Interviewer: The target is dephospho-CoA kinase from Bacilli, with the sequence: MKLGLKRDEVRLVQYLPEWRAEFARVKEEILSETGLGANRIEHIGSTSIVGIKAKPIIDIVVGVDDFRRVTEELFTAFRNIGFLRLRVERPEEIVLAKFTDDTYEVKTHFIHLTNYKGELWEDLIFFRDYLNQHPHVKAAYEKLKCDYTAQSSTGITQYTNHKEAFVKDIYAKRKSS

The starting minibinder is: MAARRLSFEEFVEAWLAKNGVPDGDGEAIAAGFRRYHRRHRDELLAAFREHLAGKPFNPEFRLPIF

Folding the sequences together gives this model.
Amino acid sequence: MKLGLKRDEVRLVQYLPEWRAEFARVKEEILSETGLGANRIEHIGSTSIVGIKAKPIIDIVVGVDDFRRVTEELFTAFRNIGFLRLRVERPEEIVLAKFTDDTYEVKTHFIHLTNYKGELWEDLIFFRDYLNQHPHVKAAYEKLKCDYTAQSSTGITQYTNHKEAFVKDIYAKRKSS
Amino acid sequence: MAARRLSFEEFVEAWLAKNGVPDGDGEAIAAGFRRYHRRHRDELLAAFREHLAGKPFNPEFRLPIF
């Protein structure tokens, strides 16, 4: 199993069961270091959708009571297991990443630190669960990603725009159920 | 905020954030940040010249979770 993408890299690899094992390994590190409840740590993103090609990065959502009020103690705990807080500011989350080395060129894992059962948490979990429960939707998502990833002239903006529409559609199903 | 021309210092911070570079608070992290900046100096300067020429700069970090 080889994880990692550079910035601006768009690459898909075939599904590996080892991604689930890697998530489980990191979850144990988070539990041990932070003392958070196990229900607050979930595998999300493309590698949590079974049997389809995905980018080789493990995405993890960590739910807390108020991500805007987390203390330095929590960030130290994440740092102890190799996760560094990123400079990026996002309205619903703090993002941390694990890198292959101190060049910071290649990211292998992300932690999405957000409010437990908040809107982002619910959307991320729903996307995973919905695709895993609906084989035709899952296949359509894989085809969409593969079609745009294979075209060198597509550009990352066009790829992102089409993918975002699909994701938005899935999120809308959560609110209509 | 994106409507005004950024200073060089402001642009560097936005560019580093866009590229997912870690926060530079600790000494070891700060050293890594300085190495990253030196390694990408030409690309950063080219991007800054494009900003000064009026090309749109999208400061958003693109998370590859989907």

Designer: All structures and binding effects here are computed predictions, not experimental findings.

Interviewer: The first trial is p.Phe66Leu. The binder's terminal Phe66 rests against target Phe127, Lys163 and Val167. Should I prioritize this swap when choosing which binders to make?

Designer: No, deprioritize it; predicted binding falls sharply, so the starting design remains the parent sequence. The variant cannot be placed reliably on the target. Leucine may fit this site poorly despite being hydrophobic.

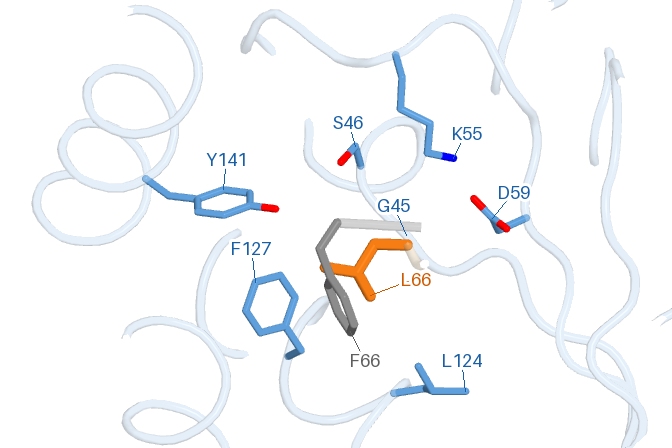
The p.Phe66Leu variant is overlaid on the parent's pose, with the old side chain gray, the new one orange and target residues, including Leu124 and Phe127, blue. Here and below, any dashes link polar atoms that lie close in one sampled model; a bond that most other predictions lack is treated as absent in the text.

Interviewer: Binder Leu16, in helix 1, touches target Arg87, while loop residue Leu63 meets target Arg90, Val95, Phe110 and His112. Tighter or looser binding after p.Leu16Asp with p.Leu63Asp?

Designer: Tighter, as modelled, and both enter the parent sequence. Asp16 adds a salt bridge to target Arg87, whereas Asp63 loses leucine's packing and sits near the like-charged target Asp59. The bridge plausibly helps, but neither swap is tested alone.

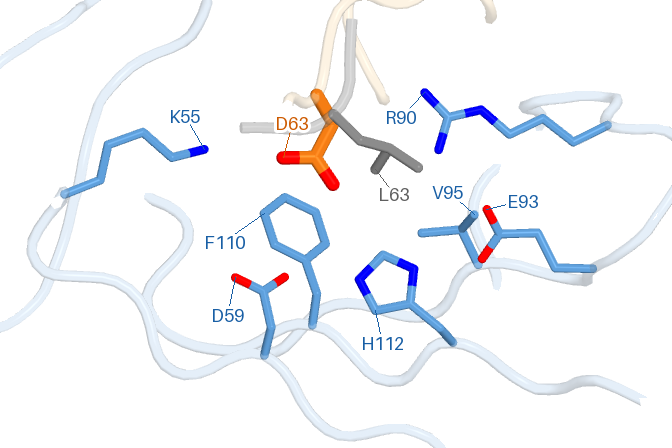
The p.Leu63Asp swap is shown with target Asp59, Arg90, Phe110 and His112.

Interviewer: Binder Asn19 in helix 1 and Tyr36 in helix 2 both hydrogen-bond to target Arg7. Say whether p.Asn19His with p.Tyr36Phe raises binding.

Designer: It doesn't; predicted binding is flat, and neither is kept. His19 preserves asparagine's contacts. Phe36 loses the hydrogen bond but still lies against target Tyr104 and Glu105, suggesting the hydroxyl is dispensable in this pairing.

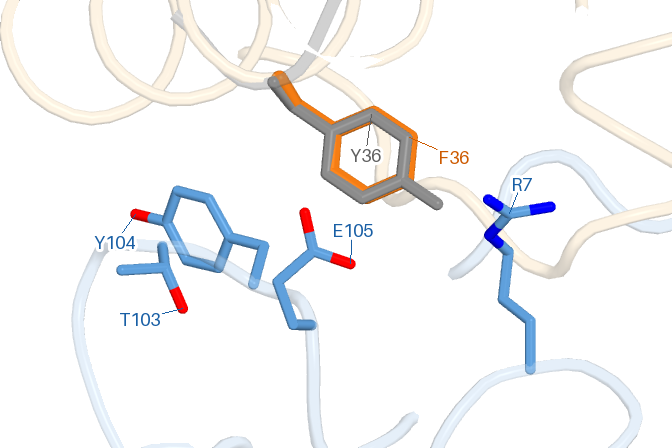
The p.Tyr36Phe swap appears beside target Arg7, Tyr104 and Glu105.

Interviewer: Pro22, in a binder loop, nestles against target Leu84, Phe99 and Tyr104. Should I prioritize p.Pro22Met?

Designer: No, computed binding drops steeply, and proline stays. No dependable bound arrangement emerges. Proline's rigid ring may shape the loop so that its neighbors can form backbone hydrogen bonds with target Arg85 and Arg87.

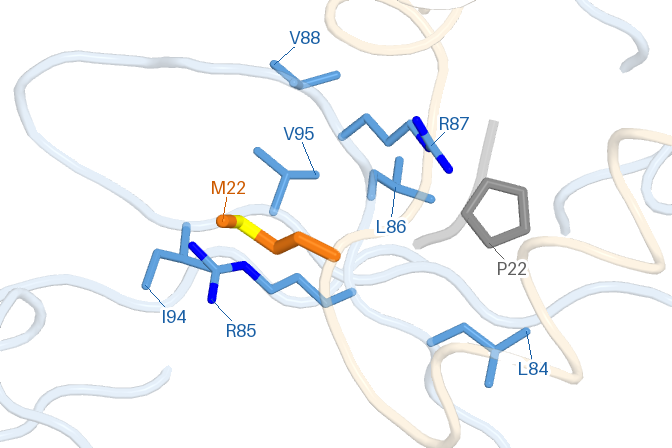
The p.Pro22Met variant is overlaid on the parent's pose near target Leu84, Arg85 and Arg87.

Interviewer: In the parent sequence, Phe66 now touches target Gly45, Ile49, Leu124 and Phe127. Tighter or looser after p.Phe66Tyr?

Designer: Neither, really, in the prediction, so phenylalanine remains. Tyrosine contacts target Leu124, Phe127 and Val167 and retains the backbone hydrogen bonds to target Tyr141 and Lys163. The site seems to accommodate the hydroxyl without rewarding it.

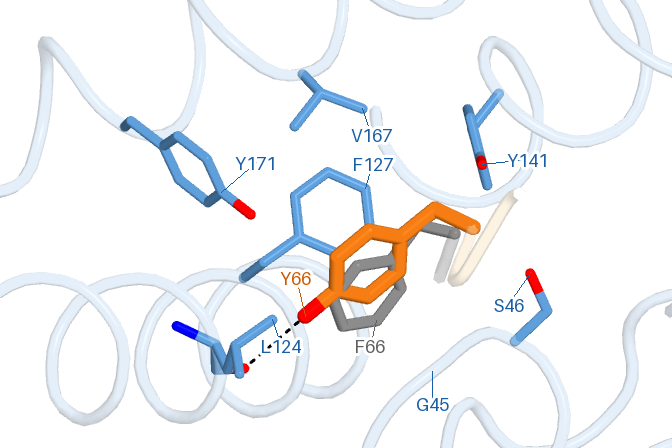
The p.Phe66Tyr swap is shown among target Leu124, Phe127, Tyr141 and Val167.

Interviewer: On binder helix 2, Arg39 forms a salt bridge with target Glu105, and Glu43 forms one with target Arg7. Say whether p.Arg39His with p.Glu43Ala raises binding.

Designer: It doesn't; it greatly lowers predicted binding, and the pair is dropped. The binder's placement becomes uncertain. Removing both charged partners is a plausible cause, though their contributions cannot be separated here.

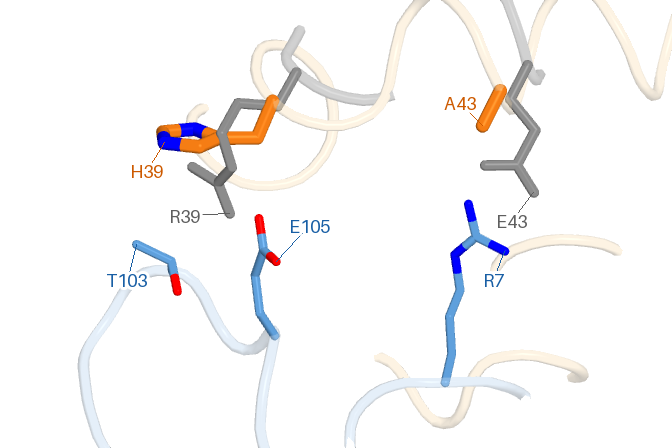
The p.Arg39His and p.Glu43Ala swaps appear with target Arg7, Thr103 and Glu105.

Interviewer: His40, on binder helix 2, hydrogen-bonds to target Arg7 and Glu105, and binder Asp63 lies near target Asp59. Should I prioritize p.His40Asn with p.Asp63Leu?

Designer: No, binding is expected to fall, so the parent sequence stands. There is no trustworthy pose to inspect. The shorter asparagine might miss histidine's partners, but restoring leucine could also contribute.

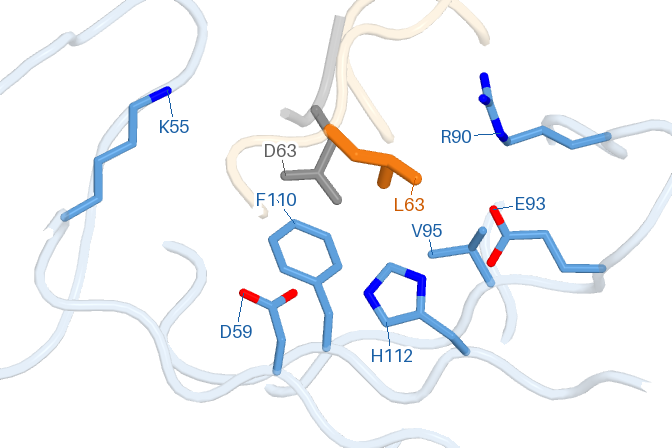
The p.Asp63Leu swap is shown near target Asp59, Arg90, Val95 and Phe110.

Interviewer: Glu13, on binder helix 1, now only grazes target Arg87. Tighter or looser after p.Glu13Arg?

Designer: Tighter, by prediction, and Arg13 joins the parent sequence. It sits close to target Arg87, where like charges would ordinarily repel, and binder Arg39 loses its packing against target Glu105. These contacts don't explain the gain.

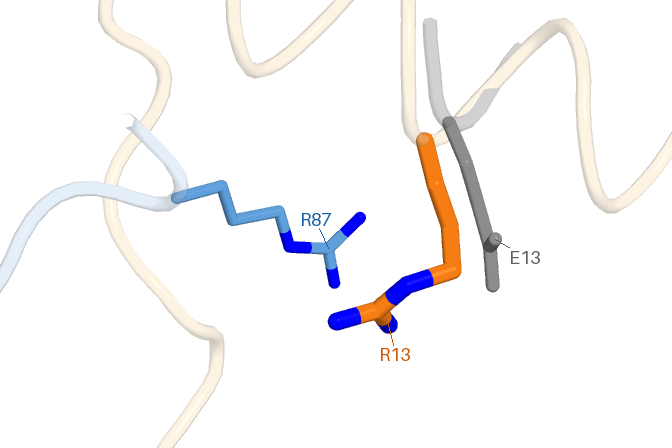
The p.Glu13Arg swap appears beside target Arg87.

Interviewer: Binder Ala17, in helix 1, brushes target Arg87 and Val88, while Pro22 now rests on target Leu84, Leu86 and Phe99. Say whether p.Ala17Val with p.Pro22Tyr raises binding.

Designer: It doesn't; it lowers modelled binding, and neither carries forward. Val17 packs against target Val88, while Tyr22 trades proline's hydrophobic contacts for target Arg85. The backbone pairing with target Arg87 shifts from binder Val21 to Gly20. As with methionine, losing proline may disturb the loop, although valine could share the blame.

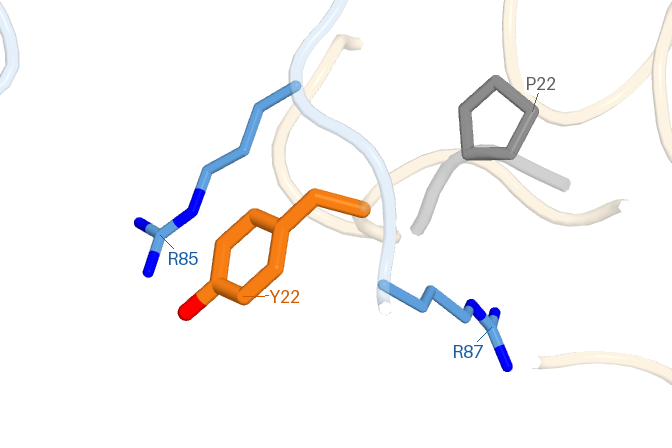
The p.Pro22Tyr swap is shown near target Arg85 and Arg87, with the old binder overlaid on the new pose.

Interviewer: Phe33, on binder helix 2, leans on target Tyr104. Should I prioritize p.Phe33Arg?

Designer: Yes, prioritize it; predicted binding rises substantially, and this becomes the parent sequence. Arg33 packs against target Arg87, as Arg13 now does too. Binder Asp23 gains packing with target Arg85, while binder Asp25 loses both an unfavorable neighbor, target Glu72, and a salt bridge to target Arg79. Arginines can stack despite their charge, especially with acidic residues nearby, which may account for the benefit.

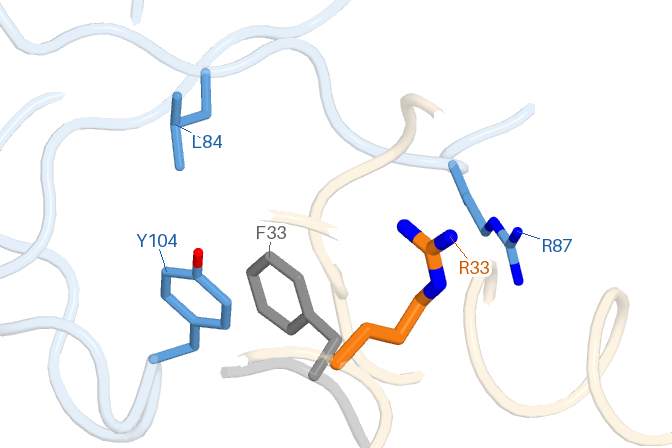
The p.Phe33Arg swap appears with target Leu84, Arg87 and Tyr104.

Interviewer: Binder Arg39 engages target Thr103 and Glu105, and Phe61, in the binder's tail, touches target Val88, Arg90 and Phe110. Tighter or looser after p.Arg39Glu with p.Phe61Trp?

Designer: Neither, really, as computed, so both are left out. Glu39 gives up the salt bridge and hardly reaches target Glu105, while Trp61 adds contact with target Val95 and a backbone hydrogen bond to target Arg90. A loss and a gain may cancel, or both may be small.

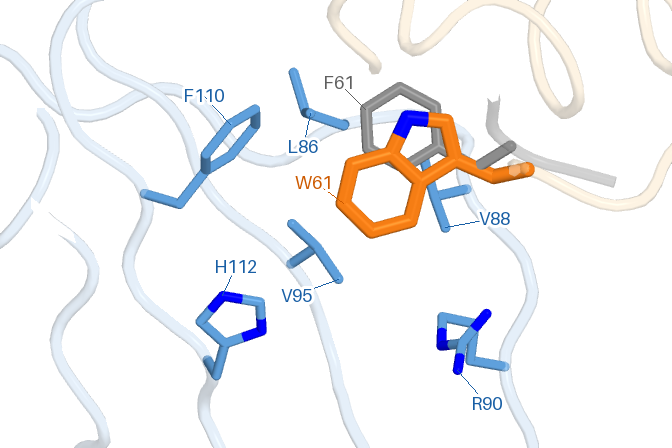
The p.Phe61Trp swap is shown among target Val88, Arg90, Val95 and Phe110.

Interviewer: Ile29, on binder helix 2, sits against target Leu84. Say whether p.Ile29Trp raises binding.

Designer: It doesn't; it lowers predicted binding, and isoleucine stays. Tryptophan still touches target Leu84 and also reaches target Arg79, so the contacts offer no clear explanation. Its bulk may be awkward here.

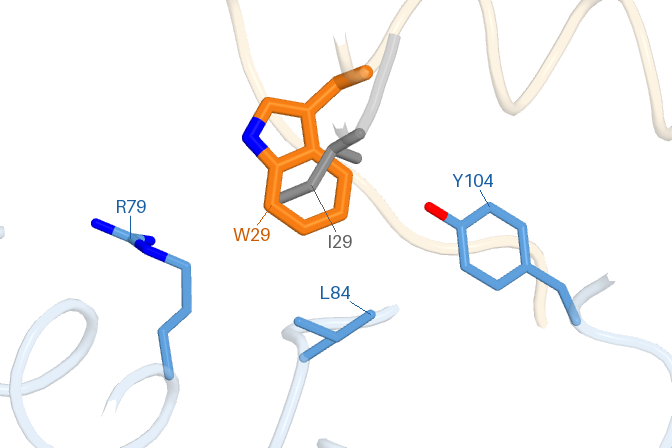
The p.Ile29Trp swap appears beside target Arg79, Leu84 and Tyr104.

Interviewer: Arg62, in the binder's tail, forms a salt bridge with target Asp8 but lies near target Arg7. Should I prioritize p.Arg62Gln?

Designer: No particular reason to; expected binding is about unchanged, and arginine remains. Glutamine instead meets target Ile156 and Thr157 and hydrogen-bonds to target Thr160. The tail appears to exchange one set of contacts for a comparable one.

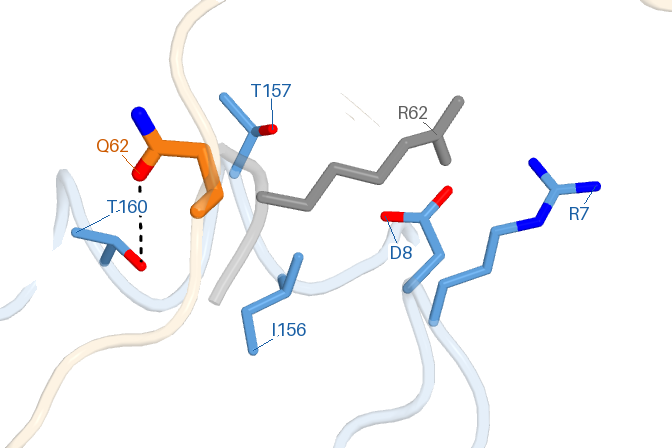
The p.Arg62Gln swap is shown with target Arg7, Asp8, Ile156 and Thr160.

Interviewer: Binder loop residue Asp23 pairs its backbone with target Arg85 and its charge with target Arg87. Tighter or looser after p.Asp23Glu?

Designer: Neither, really, in the prediction, and the parent sequence holds. Glutamate makes the same contacts, suggesting that either length of acidic side chain serves.

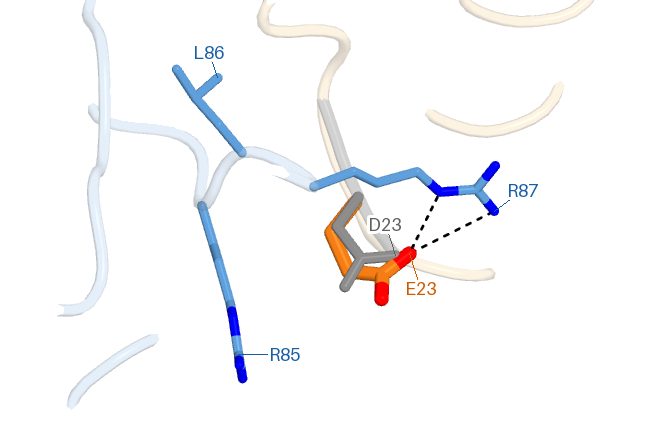
The p.Asp23Glu swap appears alongside target Arg85, Leu86 and Arg87.

Interviewer: Binder Phe66 currently contacts target Gly45, Leu124 and Phe127, with a backbone hydrogen bond to target Lys163. Say whether p.Phe66Glu raises binding.

Designer: It doesn't; modelled binding is flat, and the swap is not adopted. Glutamate lies against target Phe127 and Val167, hydrogen-bonds to target Tyr171 and adds backbone hydrogen bonds to target Ser46 and Tyr141. Polar contacts may compensate for the missing ring, something leucine's side chain cannot offer, although that swap is made in a different parent sequence.

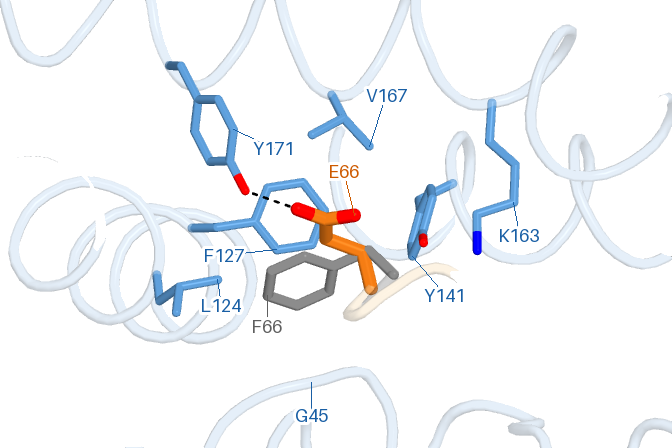
The p.Phe66Glu swap is shown among target Phe127, Tyr141, Lys163 and Tyr171.

Interviewer: Which design ranks best overall?

Designer: The one carrying p.Glu13Arg, p.Leu16Asp, p.Phe33Arg and p.Leu63Asp, which is predicted to bind far better than the start. Its sequence is: MAARRLSFEEFVRAWDAKNGVPDGDGEAIAAGRRRYHRRHRDELLAAFREHLAGKPFNPEFRDPIF

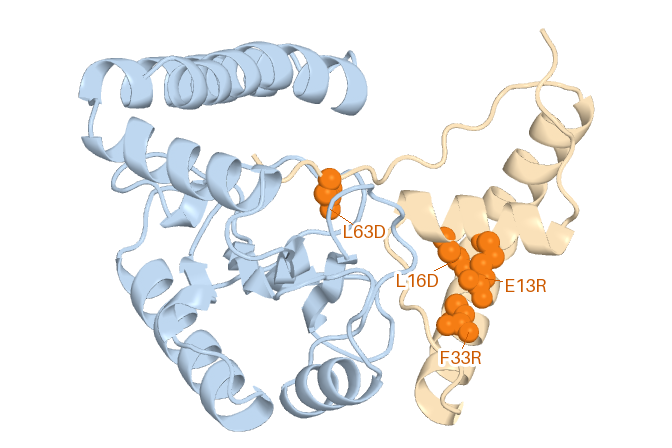
The final complex shows the target in pale blue and the binder in pale orange, with side chains that differ from the start as orange spheres.

Interviewer: What does this target want from a binder?

Designer: The predictions favor surrounding target Arg87 with both acidic and basic side chains: binder Asp16 and an acid at position 23 for salt bridges, and Arg13 and Arg33 for packing. Each arginine helps as a single swap, whereas Asp16 is supported only together with Asp63. They also favor Pro22 against target Leu84, Phe99 and Tyr104, with backbone hydrogen bonds on either side, and isoleucine over tryptophan at binder position 29.

Along helix 2, the favored design uses an aromatic residue at 36 and the polar Arg39, His40 and Glu43 to engage target Arg7 and Glu105, although Arg39 is replaceable when Trp61 comes with the change. In the tail, an aromatic residue at 61 covers target Val88 and Phe110, and position 66 accepts phenylalanine, tyrosine or glutamate.

The predictions argue against leucine at 66, replacing Pro22, removing the salt bridges at 39 and 43 together, or combining Asn40 with Leu63.